# Editing a minibinder against cob(I)yrinic acid a,c-diamide adenosyltransferase

The target is cob(I)yrinic acid a,c-diamide adenosyltransferase from Alteromonas.

Target sequence: MKIYTRTGDKGSTQIYADKAVRVDKDDLVVQSYGDMDELNSHIGLLAAYVAARHKPMLHDIQRNLFQAGFAISASSTLTQTDVENLETLIDSITNKMQPNTTFVLPGGSKAAAQAHVCRAVCRRAERAVISLSKHYEVPEVVHAYLNRLSDFLFTFARFMNVEAGVEETKV

Starting binder: SNSKKVTKASRRRAKRISKYYLKRIKKAKSVSEALSLMKRAVRKIRAEGYDEEINRLMVKVYQLFLKMAFKLAS

Folding the sequences together gives this model.
């Protein structure tokens, strides 16, 4: 069973209300860069909390976040393969865990708690880029990557608790 | 493999293009102007086949846009 869908990958399914178009347009670009920079910094902190074998994968995600920002500016190496790599990671991790059928509090080990912070910030960054896409051309792969990255961070948070032997707290 | 298609001359031209456009991007009066300059710079550098220079330029512009965020928000 996959924990992700591709419903948000195109970034076009929600209705947005913008109040001040031209000023908000420039602000939306810098807001998107700021949110992605914050997310990237939080993933760097996550990398400090995890076992060494997990760090290269998190560093690759950090590099892809730069590429997502570059795609907004002009040119990027971000591709659908990068989205598929996240899907492969999600599937691999999910196969190592028992299915979770209840809501749990975001938290647990330090790595899991930080992964949940990354997930929440990632969703805010995605919202900022969706708002931006109403005014600037943003490649669909950027939306897909951020959407899938939040799914990965959720799955990874659960995995960090499994690796640490920490039982998640039910809602 | 014939993967070494980038000459010293092409690398030098790519770096000159990068420096030229970065100066203009720093002087841009709006985000839209900076983005337009960026797109032009990338097209010209890619024609030289030295994509490493594209990444270097993009990093510098990324940092510039972060600094502009505080300036525009104030």
């Amino acid at each position: 069973m996959k924990i992700y869908t591709r419903t948000g990958d195109k970034g076009s399914t929600q209705i947005y209300a913008d109040k001040a178009v031209r000023v908000d347009k420039d602000d939306l670009v810098v807001q998107s860069y700021g949110d992605m920079d914050e997310l990237n910094s939080h993933i760097g902190l996550l990398a400090a909390y995890v076992a060494a074998r997990h760090k290269p994968m998190l560093h690759d995600i950090q590099r892809n976040l730069f590429q997502a920002g570059f795609a907004i500016s002009a040119s990027s190496t971000l591709t659908q393969t990068d989205v598929e790599n996240l899907e492969t990671l999600i599937d691999s991790i999910t196969n190592k865990m028992q299915p979770n059928t209840t809501f749990v509090l975001p938290g647990g080990s330090k790595a899991a708690a930080q992964a949940h912070v990354c997930r929440a910030v990632c969703r805010r960054a995605e919202r900022a880029v969706i708002s931006l896409s109403k005014h600037y051309e943003v490649p669909e792969v950027v939306h897909a990557y951020l959407n899938r990255l939040s799914d990965f961070l959720f799955t990874f948070a659960r995995f960090m608790n499994v690796e640490a032997g920490v039982e998640e707290t039910k809602v | 493999s014939n993967s070494k298609k980038v000459t010293k001359a092409s690398r030098r031209r790519a770096k000159r293009i990068s420096k030229y456009y970065l100066k203009r991007i720093k002087k841009a009066k709006s985000v839209s102007e900076a983005l337009s300059l960026m797109k032009r710079a990338v097209r010209k550098i890619r024609a030289e086949g030295y994509d490493e220079e594209i990444n270097r330029l993009m990093v510098k512009v990324y940092q510039l846009f972060l600094k502009m965020a505080f300036k525009l928000a104030s």

Every structure and change in binding described here is computed rather than measured.

## Trial 1: L72Y

Q: What is your verdict on L72Y, in the binder's third helix: tighter, looser or the same predicted binding?

A: About the same. Leucine rests against target V30, and tyrosine keeps that contact while also reaching target D27. The extra reach brings no clear benefit, so the starting design remains the current lead.

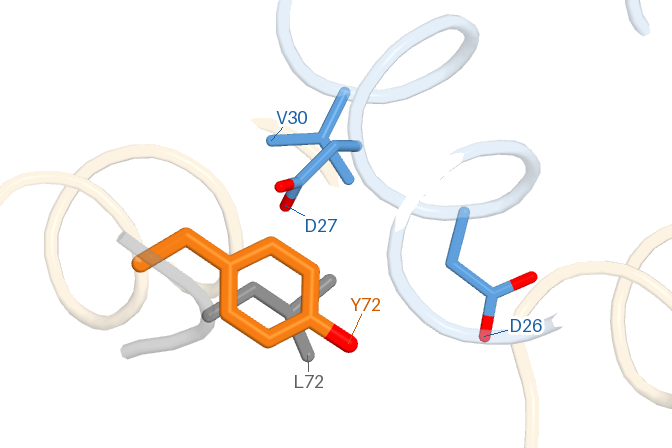
L72Y near target D27 and V30, with the old binder laid onto the new pose: old side chain gray, new one orange, target residues blue. Throughout, dashed lines are the polar contacts of just the one model drawn; a bond that most other predictions lack is treated as absent in the text.

## Trial 2: F65I

Q: Does F65I, in helix 3, give the target a stronger predicted partner than the current lead?

A: No, an equivalent one. Both side chains meet target Y33, suggesting that this contact does not require a ring. Binder V59 also picks up target F70, but the edit is dropped.

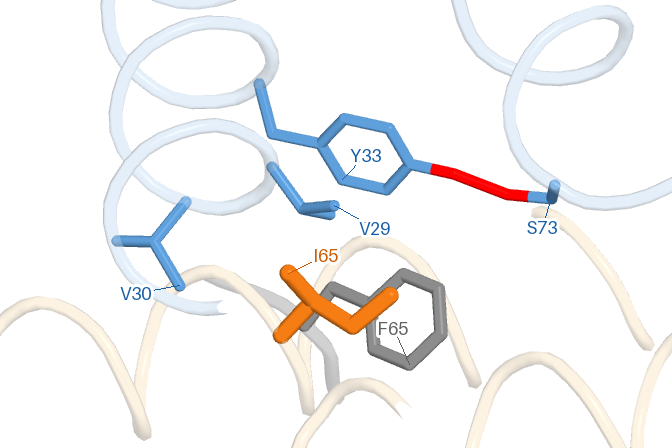
F65I beside target V29, V30 and Y33.

## Trial 3: L72F

Q: In predicted binding, is L72F an improvement or a regression?

A: Neither; it performs on par. Phenylalanine gives up leucine's contact with target V30 and only grazes target D27. With both aromatic replacements neutral, this position appears tolerant. Leucine stays.

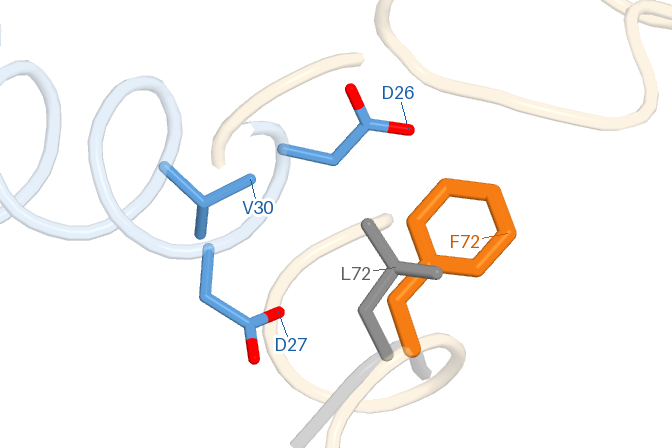
L72F beside target D26, D27 and V30.

## Trial 4: A69L

Q: Tighter, looser or the same: what is predicted for A69L, in helix 3?

A: Far tighter. Alanine reaches only target V30, whereas leucine spans target V29, V30 and Y33, probably covering hydrophobic surface that a methyl group leaves open.

The pose also shifts. Binder L35 trades target S73 for Y33, while binder K39 and V42 meet target S73 and F70, respectively. Hydrogen bonds from binder S32 to target Y136 and binder R46 to target S75 are lost. This variant becomes the current lead.

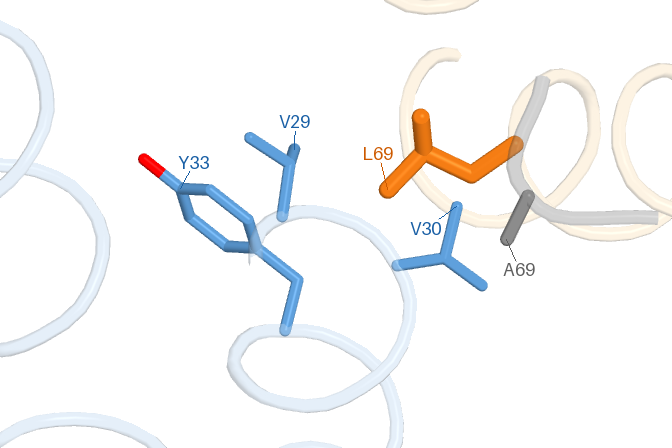
A69L beside target V29, V30 and Y33.

## Trial 5: L35T

Q: Would you expect L35T, in helix 2, to give the target a stronger partner?

A: The prediction is an equivalent one. Leucine touches target V29, Y33 and Y136; the smaller, polar threonine keeps only Y136. Binder V42 gains target S73, which may offset the loss. The edit is set aside.

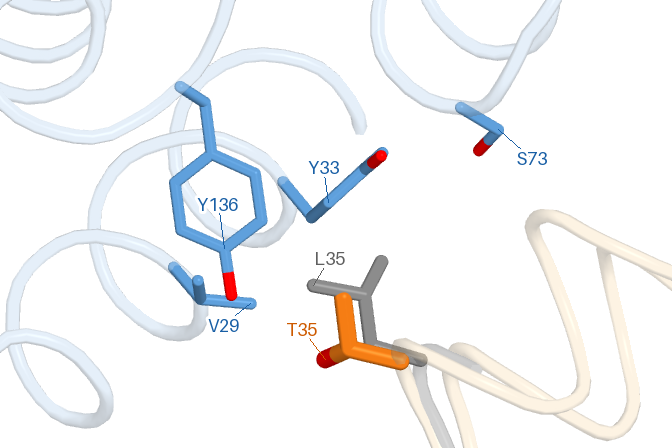
L35T among target V29, Y33 and Y136.

## Trial 6: R46N and Y62V

Q: Is R46N in helix 2, paired with Y62V in helix 3, a predicted improvement or regression?

A: A large regression. Binder Y62 lies against target Y33, F66, G69 and F70, and valine retains only F70. Binder position 46 switches its hydrogen bond from target Q67 to S75, while binder L35 and L69 both lose target Y33. Removing the broad aromatic ring is a plausible cause, though neither edit is tested alone. Both are discarded.

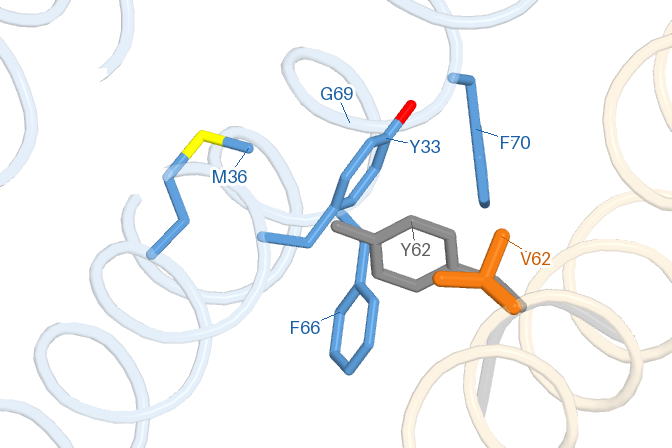
Y62V among target Y33, F66, G69 and F70.

## Trial 7: V59I and Y62N

Q: Your verdict on V59I with Y62N, both in helix 3: tighter, looser or the same?

A: Far looser, by prediction. Binder V59 contacts target F66 and F70, but isoleucine merely brushes F70. Asparagine hydrogen-bonds to target Y33 and keeps F66, yet loses G69 and F70. Helix 2 contacts rearrange too. Both pairs that shrink binder Y62 fare badly, which points to its ring without proving the case. The current lead stands.

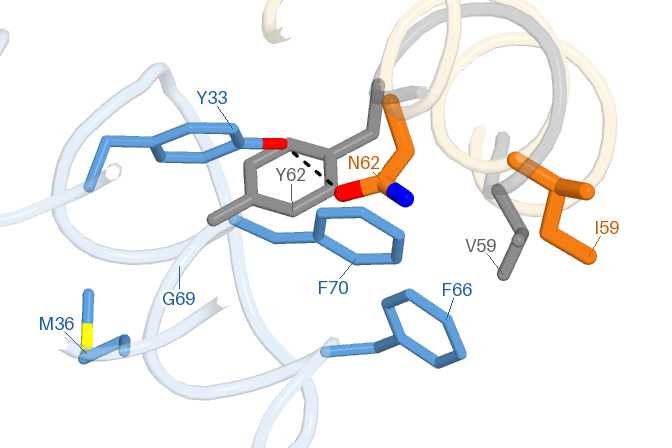
Y62N and V59I near target Y33, F66 and F70.

## Trial 8: R43E and N55S

Q: Do R43E in helix 2 and N55S in helix 3 make a stronger predicted partner?

A: No, a comparable one. Binder position 43 only skims the target near A74 with either charge. Serine loses asparagine's hydrogen bond to target Q67, while binder R46 gains a hydrogen bond to target S75 and contact with S76, perhaps compensating. Neither edit is kept.

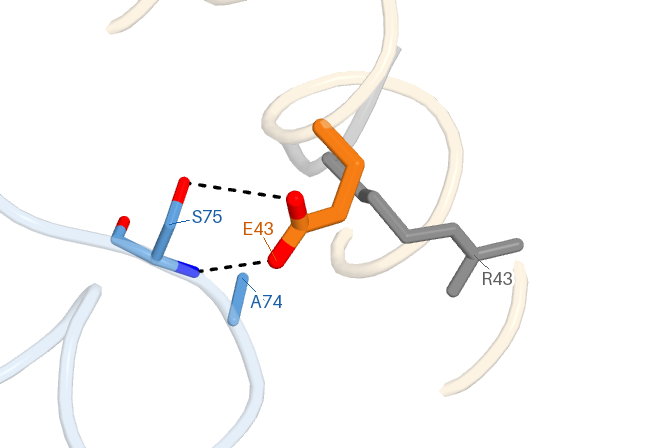
R43E beside target A74 and S75.

## Trial 9: L66F

Q: Does L66F, in helix 3, improve predicted binding or set it back?

A: It sets it far back. Leucine and phenylalanine both sit against target Y33 and D37, so the contacts do not explain the drop. The rigid ring may fit less comfortably. Leucine is retained.

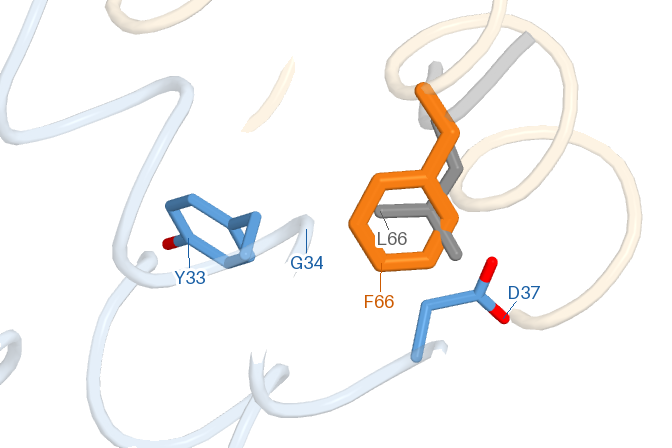
L66F beside target Y33, G34 and D37.

## Trial 10: F65W and L69A

Q: With F65W and L69A together, is modelled binding tighter, looser or the same?

A: Much looser. Tryptophan keeps target Y33 and adds V30, but alanine surrenders target V29 and Y33. Among other changes, binder S32 loses a hydrogen bond to target D26. Since A69L alone helps so much, undoing it is the likelier cause, although tryptophan's share is unknown. The pair is dropped.

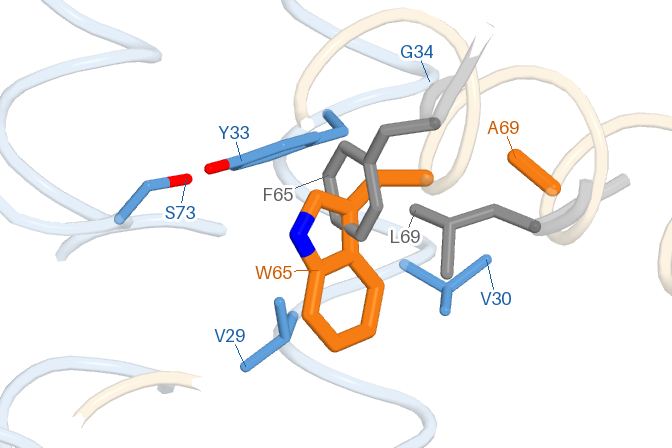
L69A and F65W near target V29, V30 and Y33.

## Trial 11: K39P

Q: Can you tell whether K39P, in helix 2, gives the target a stronger partner?

A: It gives a far weaker one in the prediction. Lysine leans on target S73, while the proline variant cannot be placed reliably, leaving its contacts unknown. Proline lacks a backbone amide hydrogen and may disrupt the helix. Lysine stays.

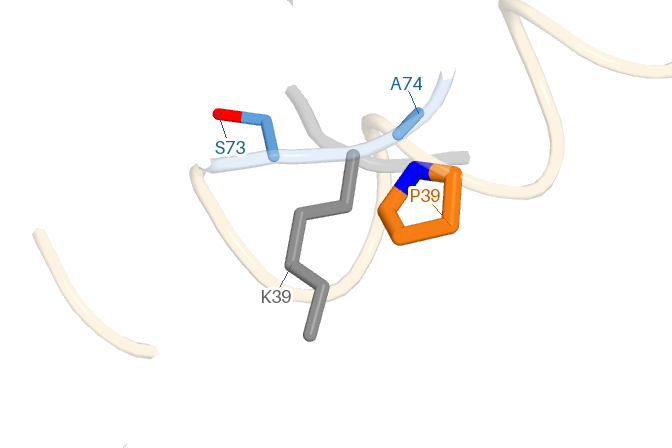
K39P laid onto the earlier design's pose, near target S73 and A74.

## Trial 12: N55D and M58L

Q: Are N55D and M58L, both in helix 3, an improvement or a regression over the current lead?

A: A predicted improvement. Aspartate preserves the hydrogen bond to target Q67, and leucine, like methionine, meets target F70. These unchanged partners leave the gain unexplained. A charged hydrogen-bond acceptor or a less flexible hydrophobic side chain might help, but neither edit can take sole credit. Both enter the current lead.

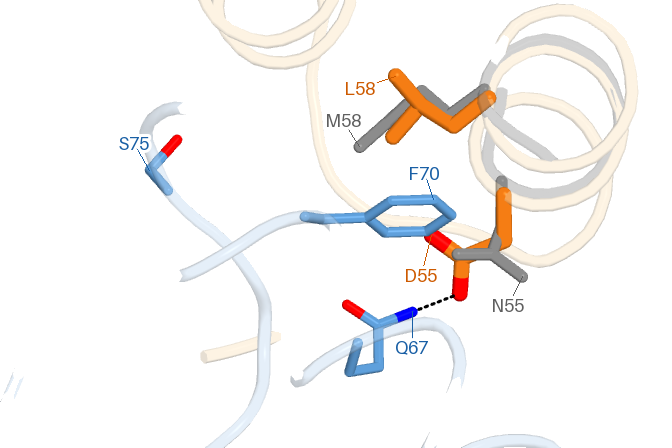
N55D and M58L near target Q67, F70 and S75.

## Trial 13: S32H and L69F

Q: What verdict would you give S32H in helix 2 with L69F in helix 3: tighter, looser or the same?

A: Predicted binding is far looser. Beforehand, serine lightly touches target D26 and leucine covers target V29, V30 and Y33. Afterward, no trustworthy pose emerges. Either larger side chain could crowd the interface, and neither is carried forward.

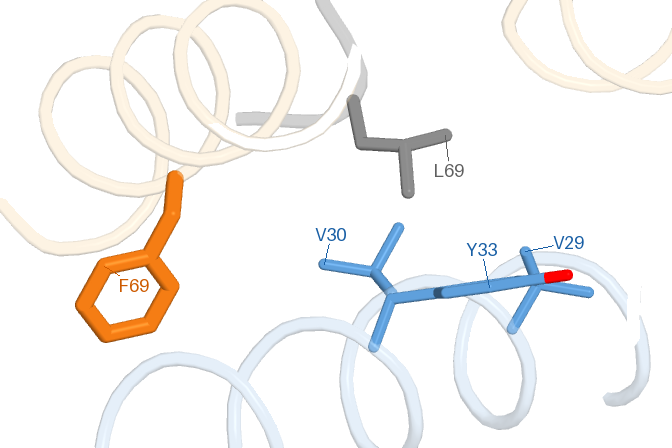
L69F laid onto the earlier design's pose, near target V29, V30 and Y33.

## Trial 14: L35F

Q: Does L35F offer the target a stronger predicted partner?

A: Yes, a stronger one. Phenylalanine meets the same target residues as leucine: V29, Y33 and Y136. Because threonine roughly matches leucine in an earlier lead, size alone seems a poor explanation; the ring may particularly suit the two tyrosines. L35F joins the current lead.

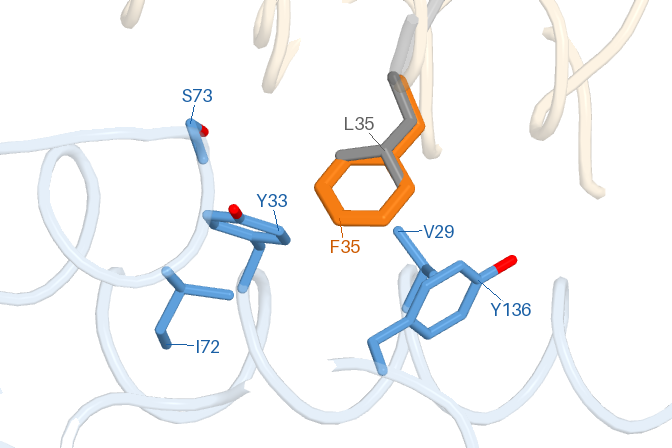
L35F among target V29, Y33 and Y136.

## Trial 15: V42Y

Q: In computed binding, is V42Y, in helix 2, a step forward or back?

A: A large step back. Valine sits against target S73 and A74. Tyrosine reaches target F70, A74 and S75 and hydrogen-bonds to the S75 backbone, but binder R46 loses its hydrogen bond to target Q67. The added bulk may disturb more than its new contacts repay. Valine remains.

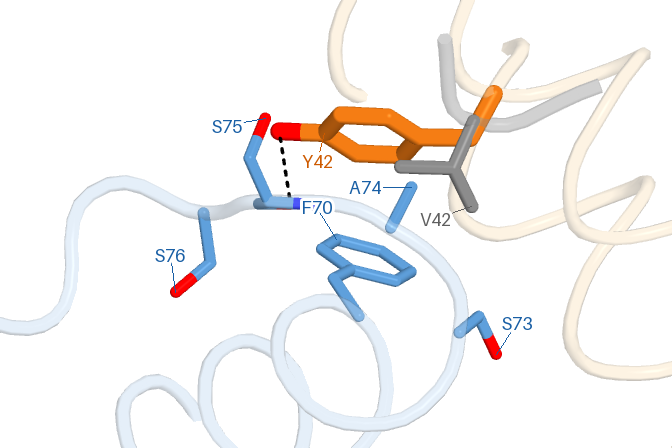
V42Y near target F70, S73, A74 and S75.

## Trial 16: F70L

Q: Is predicted binding tighter, looser or the same with F70L, in the binder's third helix?

A: About the same. Phenylalanine lies against target V30 and G34, whereas leucine makes no consistent contact. That packing seems dispensable, and the current lead is unchanged.

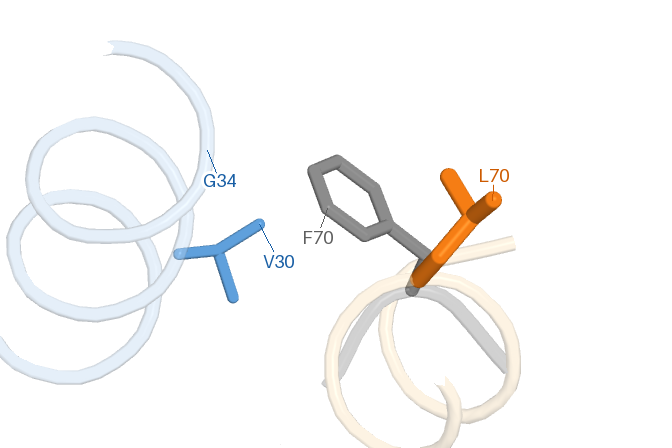
Binder F70L near target V30 and G34.

## Trial 17: Y50T

Q: Does Y50T, in a binder loop, make a stronger predicted partner?

A: No, an equivalent one. Both residues touch target T77, so the ring apparently adds little here. The edit is not adopted.

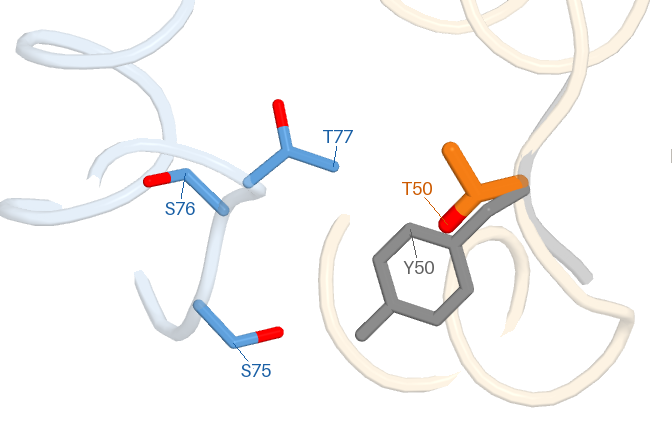
Y50T near target S75, S76 and T77.

## The resulting design

The best design carries L35F, N55D, M58L and A69L. It is predicted to bind far better than the start, with a confidently modelled interface.

Final binder: SNSKKVTKASRRRAKRISKYYLKRIKKAKSVSEAFSLMKRAVRKIRAEGYDEEIDRLLVKVYQLFLKMLFKLAS

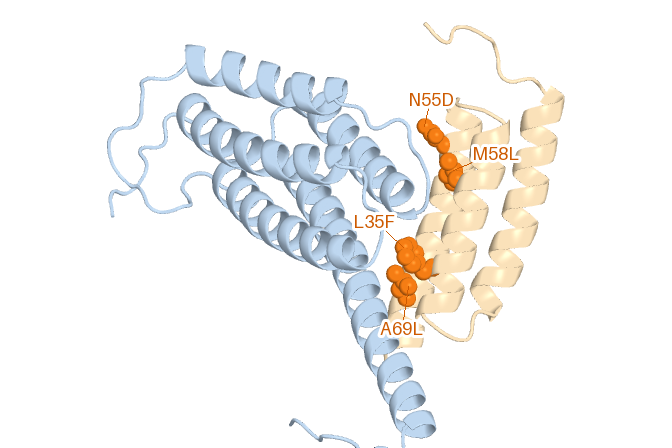
The final complex, with the target pale blue, the binder pale orange and side chains that differ from the start as orange spheres.

## What this target wants

The predictions favor hydrophobic coverage of target V29, V30 and Y33, above all by leucine at binder position 69, with phenylalanine at 35 also reaching target Y136. They favor keeping binder L66 against target Y33 and D37, and probably binder Y62 across target Y33, F66, G69 and F70. Binder D55 and L58 are favored as a pair, hydrogen-bonding to target Q67 and packing against target F70, respectively.

Binder positions 50, 70 and 72 tolerate the replacements tried, and 65 accepts isoleucine. The predictions argue against proline at binder position 39, tyrosine at 42, phenylalanine at 66 and alanine at 69. On paired evidence only, they also discourage shrinking binder Y62 or combining S32H with L69F. Side chains that fit their site appear to matter more than added bulk or extra contacts.